Antibody substitutions at the interface with a DUF2283 domain-containing protein

The target was a bacterial DUF2283 domain-containing protein: MKLKYFPDTDTLHITLSDGKVIETKDLNENILIDLDKDGKVISMTIEHARQKDKSLDVSYQTISSSSI

The starting binder was an antibody Fv, numbered sequentially along each chain: VH: EVQLLESGGGLVQPGGSLRLSCAASGFTLNSYWMSWVRQAPGKGLEWVSSIYVSIGDTYYADSVKGRFTISRDNSKNTLYLQMNSLRAEDTAVYYCARFVRFSPRTPKPTDVWGQGTTVTVSS VL: QAVLTQPASLSASPGASASLTCTLRSGISVGDYYIYWYQQKPGSPPQYLLRYFSDSRKQQGSGVPSRFSGSKDASANAGILLISGLQSEDEADYYCMIRDDGIYVFGGGTKLTVL

The site comprised mainly acidic strands and loops. The heavy chain faced target Thr9, Asp26, Leu32, Asp34 and Glu47, while the light chain met target Lys20 through Thr24 and Lys37. All structures and binding effects described here were predicted by computation, not measured. Each variant was built on and compared with the reference, the best design so far.

The first variant changed light-chain aspartate 32 to histidine and phenylalanine 53 to isoleucine. Both original residues touched target Lys37, and the phenylalanine also met Ile22. The predicted effect was negative. The histidine kept its contact, but the isoleucine lost target Ile22 and only grazed Lys37, suggesting that the ring fitted better.

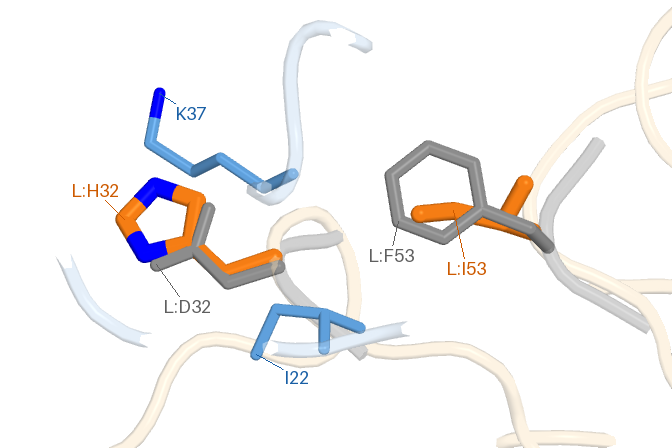
Light-chain aspartate 32 to histidine and phenylalanine 53 to isoleucine near target Ile22 and Lys37, with old side chains gray, new ones orange and target residues blue. These views use one predicted model apiece and draw its polar contacts as dashes; a bond that most other predictions lack is treated as absent in the text.

Next came heavy-chain asparagine 30 to arginine and proline 104 to tryptophan. The asparagine had rested on target Thr9, and the proline had brushed Asp26. The pair was predicted to strengthen binding and became the reference. The arginine hydrogen-bonded to the target Thr9 backbone. The tryptophan covered target Lys25, Asp26, Leu27, Ile33 and Leu35 and paired backbones with Asp26. Either the added hydrogen bonds or the burial of nonpolar surface could have helped.

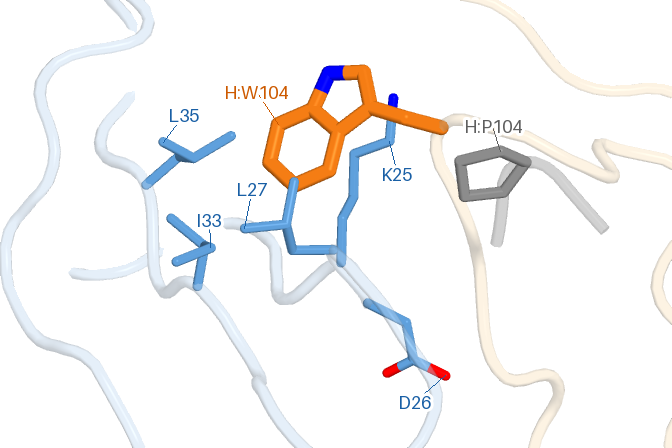
Heavy-chain proline 104 to tryptophan, near target Asp26, Leu27, Ile33 and Leu35.

Heavy-chain phenylalanine 102 to tryptophan and arginine 105 to serine were combined with light-chain arginine 51 to lysine. The originals had, respectively, paired backbones with target Asp26, grazed Leu27 and formed a salt bridge with Glu23. Binding was predicted to weaken. The backbone bond and salt bridge survived, but heavy-chain Trp104 lost target Ile33 and Leu35, perhaps because the loop shifted.

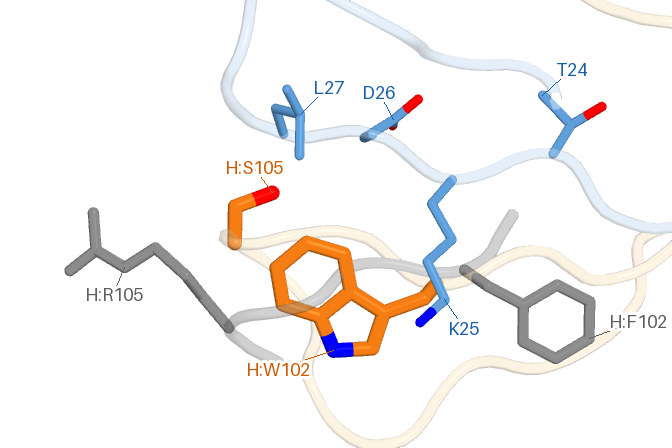
Heavy-chain phenylalanine 102 to tryptophan and arginine 105 to serine, near target Thr24 through Leu27.

The fourth variant carried heavy-chain arginine 30 to serine and tyrosine 52 to aspartate, plus light-chain phenylalanine 53 to tyrosine. On the target, the arginine had contacted Thr9, the tyrosine Leu32, Thr45 and Glu47, and the phenylalanine Ile22 and Lys37. The predicted effect was strongly negative. The complex could not be modelled reliably, so repulsion between the new aspartate and the acidic site remained a conjecture.

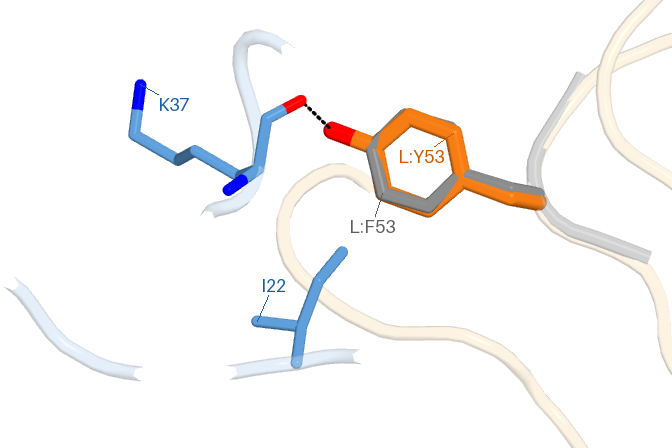
Light-chain phenylalanine 53 to tyrosine, with target Ile22 and Lys37.

Heavy-chain arginine 105 to serine was then paired with light-chain aspartate 100 to glutamate. The arginine had scarcely reached target Leu27, while the aspartate had a salt bridge with Lys20. This variant was predicted to strengthen binding and was carried forward. The glutamate kept the bridge and the serine made no lasting contact, so the contacts left the gain unexplained.

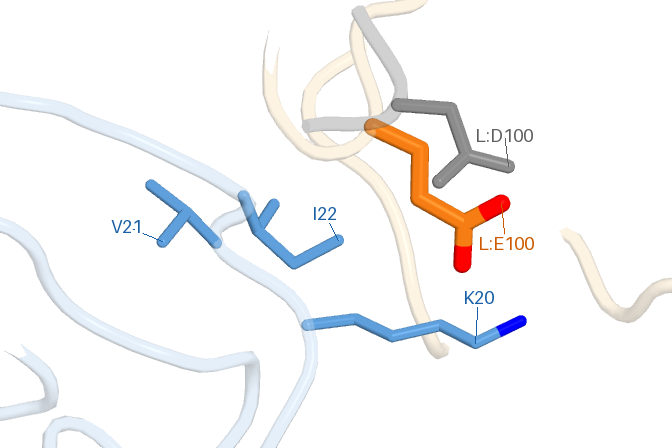
Light-chain aspartate 100 to glutamate, near target Lys20, Val21 and Ile22.

The sixth variant changed heavy-chain phenylalanine 102 to asparagine, and light-chain aspartate 32 to lysine and arginine 51 to asparagine. These positions had contacted target Asp26, Lys37 and Glu23, respectively. Its predicted effect was negative. Heavy-chain Asn102 added a hydrogen bond to target Glu23, but light-chain Asn51 lost the salt bridge there. That loss, or placing a lysine against target Lys37, may have outweighed the new bond.

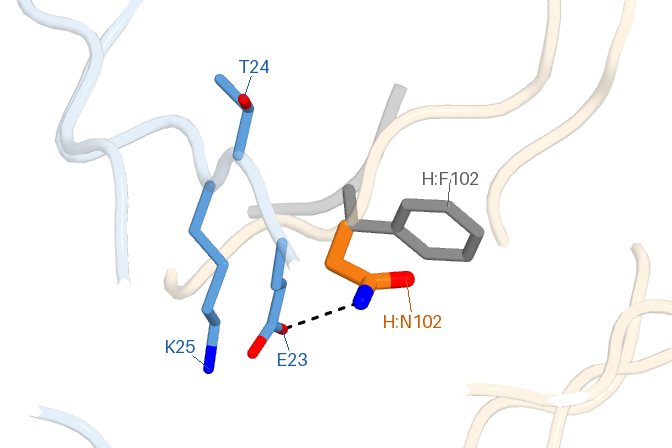
Heavy-chain phenylalanine 102 to asparagine, near target Glu23, Thr24 and Lys25.

Heavy-chain arginine 101 to glutamine and light-chain arginine 51 to histidine altered salt-bridge partners of target Asp26 and Glu23. Together they were predicted to weaken binding. The glutamine hydrogen-bonded to target Asp26 and the histidine made no stable contact, suggesting that these carboxylates preferred positively charged partners.

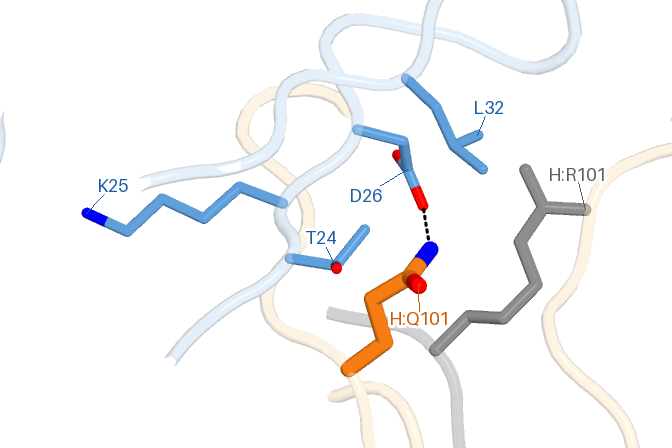
Heavy-chain arginine 101 to glutamine, near target Thr24, Lys25 and Asp26.

Two hydroxyls were added through heavy-chain phenylalanine 102 to tyrosine and light-chain phenylalanine 53 to tyrosine, at positions touching target Asp26 and Lys37. The predicted effect was negative. Heavy-chain Tyr102 kept its backbone bond, and light-chain Tyr53 hydrogen-bonded to the target Lys37 backbone. The cost may have arisen elsewhere, as heavy-chain Ser54 and light-chain Tyr34 lost hydrogen bonds to target Glu47 and Glu23.

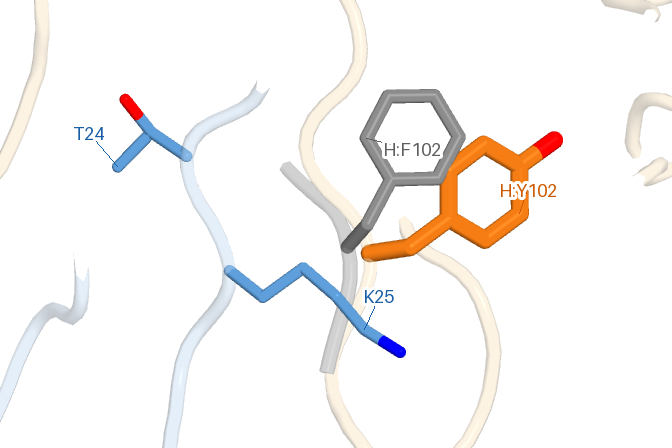
Heavy-chain phenylalanine 102 to tyrosine, near target Thr24 and Lys25.

The ninth variant combined heavy-chain serine 54 to glycine with light-chain tyrosine 104 to arginine. The serine had contacted target Thr9, Thr11 and Glu47, whereas the tyrosine had no regular partner. Predicted binding was essentially unchanged, and the reference stood. The arginine did not engage the target, and the glycine kept only the backbone hydrogen bond to Thr9, implying that the serine side chain had contributed little.

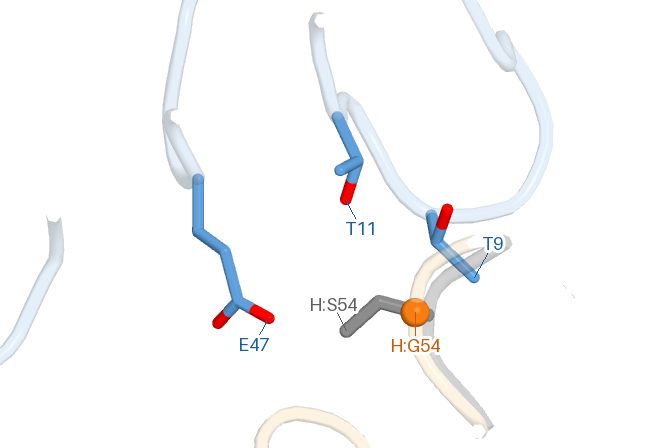
Heavy-chain serine 54 to glycine, near target Thr9, Thr11 and Glu47.

Three heavy-chain substitutions followed: tyrosine 32 to arginine, tyrosine 52 to arginine and serine 54 to tyrosine. The first position had lacked stable contacts, the second had lain against target Leu32 and Thr45, and the third had met Thr9, Thr11 and Glu47. The set was predicted to strengthen binding and became the reference. Heavy-chain Arg32 and Arg52 formed salt bridges with target Asp26 and Asp34, and the new tyrosine rested on Thr9 and Glu47. Heavy-chain Arg30 also reached target Glu29, Asn30 and Glu47. Better charge matching was a likely reason, although no substitution was isolated.

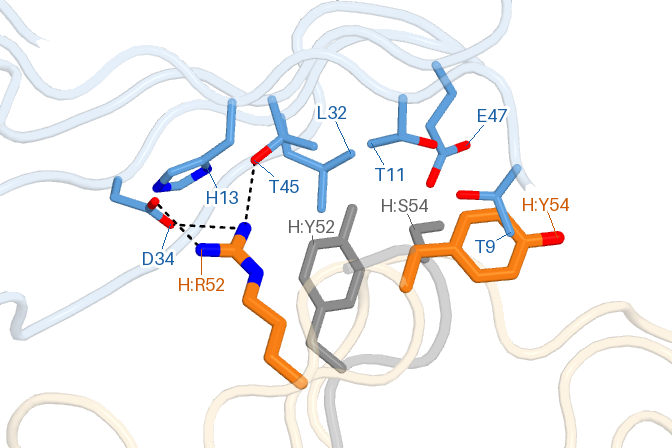
Heavy-chain serine 54 to tyrosine and tyrosine 52 to arginine, near target Thr9, Leu32, Asp34 and Glu47.

The next variant changed light-chain tyrosine 34 to lysine, arginine 51 to histidine and phenylalanine 53 to glutamate. Between them, these residues had contacted target Ile22, Glu23 and Lys37. Binding was predicted to weaken sharply. The lysine formed a salt bridge with target Glu23, but the histidine lost one and the glutamate brought a like charge close. Repulsion and the removal of both rings from target Ile22 probably contributed.

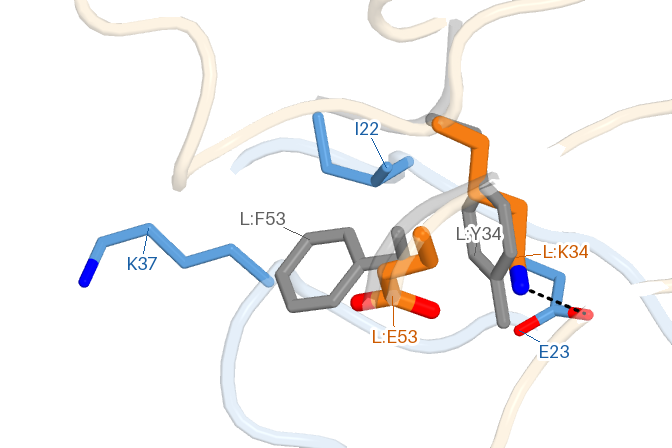
Light-chain tyrosine 34 to lysine and phenylalanine 53 to glutamate, near target Ile22, Glu23 and Lys37.

Heavy-chain arginine 32 to asparagine was tried with light-chain glutamate 100 to aspartate. The arginine had engaged target Asp26 and Leu32, and the glutamate by now simply lay against Lys20. The predicted effect was negative. The aspartate restored a salt bridge with target Lys20, apparently too little to offset the asparagine's loss of contact.

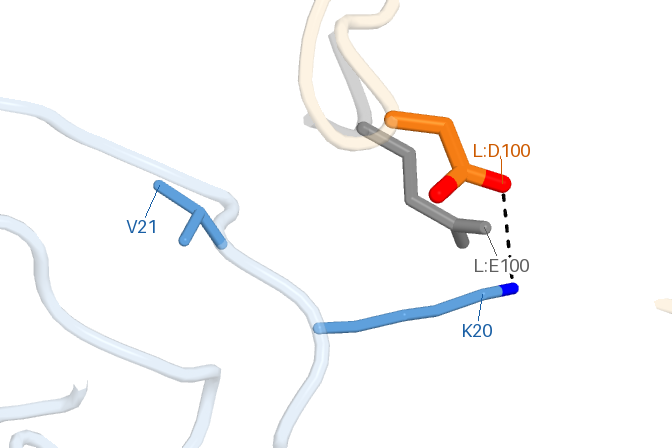
Light-chain glutamate 100 to aspartate, near target Lys20 and Val21.

The thirteenth variant returned heavy-chain tyrosine 54 to serine and tryptophan 104 to proline. The tyrosine had touched target Thr9 and Glu47, and the tryptophan the patch around Leu27. These reversions were predicted to weaken binding. The serine regained its backbone bond to target Thr9, but the proline only skimmed Asp26, and heavy-chain Arg30 lost its bonds to target Glu29 and Asn30. Removing either ring could have been responsible.

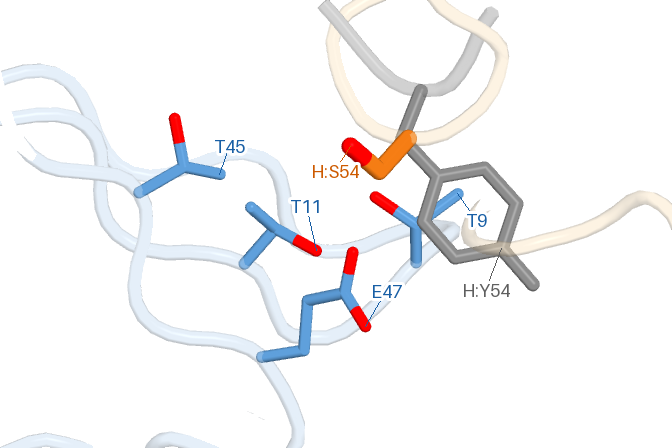
Heavy-chain tyrosine 54 to serine, near target Thr9, Thr11 and Glu47.

Heavy-chain arginine 52 to glycine accompanied light-chain arginine 99 to serine and aspartate 101 to asparagine. The originals had bonded to target Asp34, Thr24 and Val21, respectively. A large negative effect was predicted. The asparagine preserved the bonds to the target Val21 backbone, so the lost Asp34 salt bridge and Thr24 hydrogen bond were likelier causes.

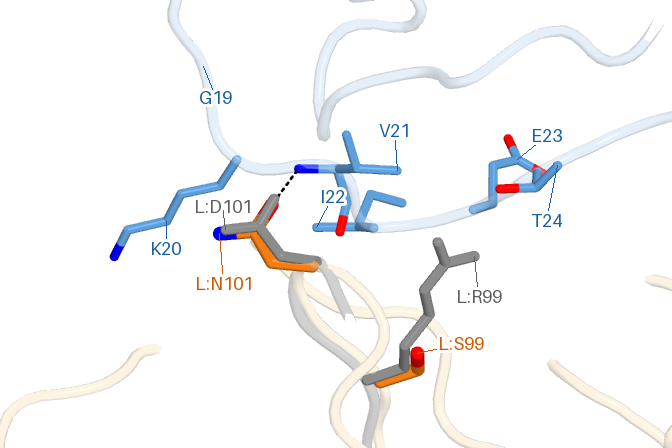
Light-chain aspartate 101 to asparagine and arginine 99 to serine, near target Lys20, Val21 and Thr24.

Another variant changed heavy-chain tryptophan 33 to tyrosine and tryptophan 104 to proline. The former had grazed target Thr24, and the latter had covered the Leu27 patch. The predicted effect was about neutral, and the reference was retained. The tyrosine made no lasting contact and the proline left the patch largely uncovered. Unless the tyrosine somehow compensated, heavy-chain Trp104 mattered less than its broad contacts suggested, pointing to heavy-chain Tyr54 as the more important loss in the thirteenth variant.

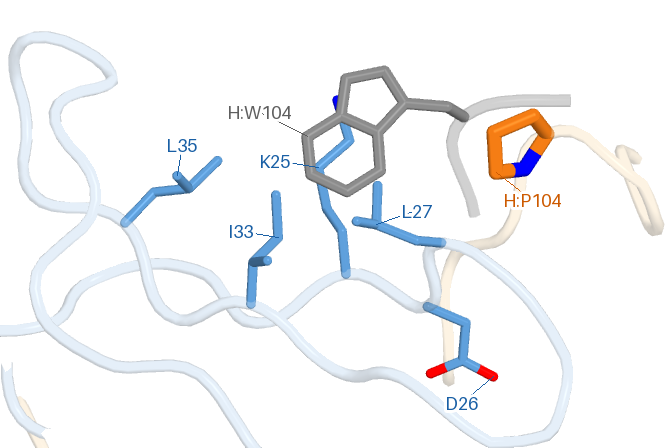
Heavy-chain tryptophan 104 to proline, near target Asp26, Leu27, Ile33 and Leu35.

Heavy-chain arginine 30 to serine and arginine 52 to asparagine came next. The first arginine had engaged target Glu29, Asn30 and Glu47, and the second Asp34. The pair was predicted to weaken binding. Neither replacement kept those bonds, and heavy-chain Arg32 lost its bridge to target Asp26, consistent with a need for long, positive side chains here.

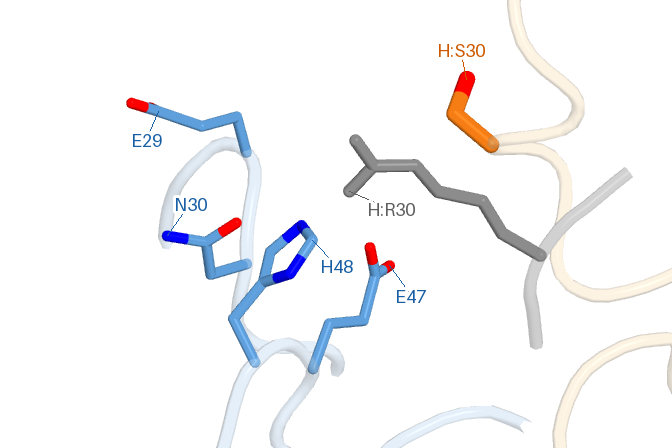
Heavy-chain arginine 30 to serine, near target Glu29, Asn30 and Glu47.

Heavy-chain arginine 52 to aspartate was combined with light-chain glutamate 100 to glutamine, at positions contacting target Asp34 and Lys20. The predicted effect was strongly negative. The glutamine still lay against target Lys20, but the Asp34 salt bridge vanished, as did the bonds from heavy-chain Ser31 to target Glu47. Charge reversal seemed the likelier cause, echoing the fourth variant.

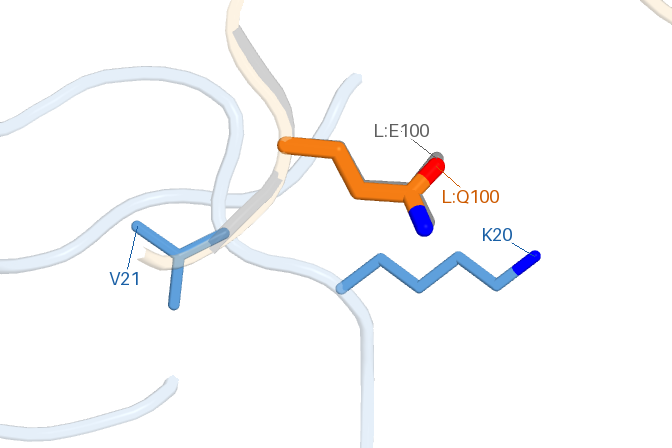
Light-chain glutamate 100 to glutamine, near target Lys20 and Val21.

The best design overall was the tenth variant, which had a confidently modelled interface and was predicted to bind far better than the start. It carried heavy-chain Arg30, Arg32, Arg52, Tyr54, Trp104 and Ser105, with light-chain Glu100.

Its sequence was: VH: EVQLLESGGGLVQPGGSLRLSCAASGFTLRSRWMSWVRQAPGKGLEWVSSIRVYIGDTYYADSVKGRFTISRDNSKNTLYLQMNSLRAEDTAVYYCARFVRFSWSTPKPTDVWGQGTTVTVSS VL: QAVLTQPASLSASPGASASLTCTLRSGISVGDYYIYWYQQKPGSPPQYLLRYFSDSRKQQGSGVPSRFSGSKDASANAGILLISGLQSEDEADYYCMIREDGIYVFGGGTKLTVL

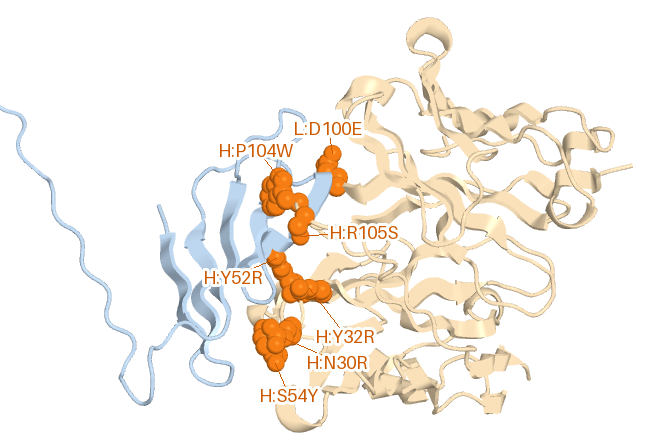
The final complex, with the target pale blue, the binder pale orange and side chains that differ from the start as orange spheres.

The predictions favored long, positive side chains facing the target's carboxylates: heavy-chain Arg30 at target Glu47, heavy-chain Arg32 and Arg101 at target Asp26, heavy-chain Arg52 at target Asp34, and light-chain Arg51 at target Glu23. They also favored aromatic packing, with light-chain Tyr34 and Phe53 on target Ile22 and heavy-chain Tyr54 on target Thr9 and Glu47; support for heavy-chain Trp104 was mixed. Heavy-chain Phe102 and light-chain Asp101 supplied backbone pairing, and light-chain Arg99 a hydrogen bond to target Thr24. The predictions disfavored acidic residues at heavy-chain 52 or light-chain 53, short neutral replacements for the bridging arginines, and every variant that replaced heavy-chain Phe102 or light-chain Phe53. Because substitutions always came in groups, each single-position preference remained an inference.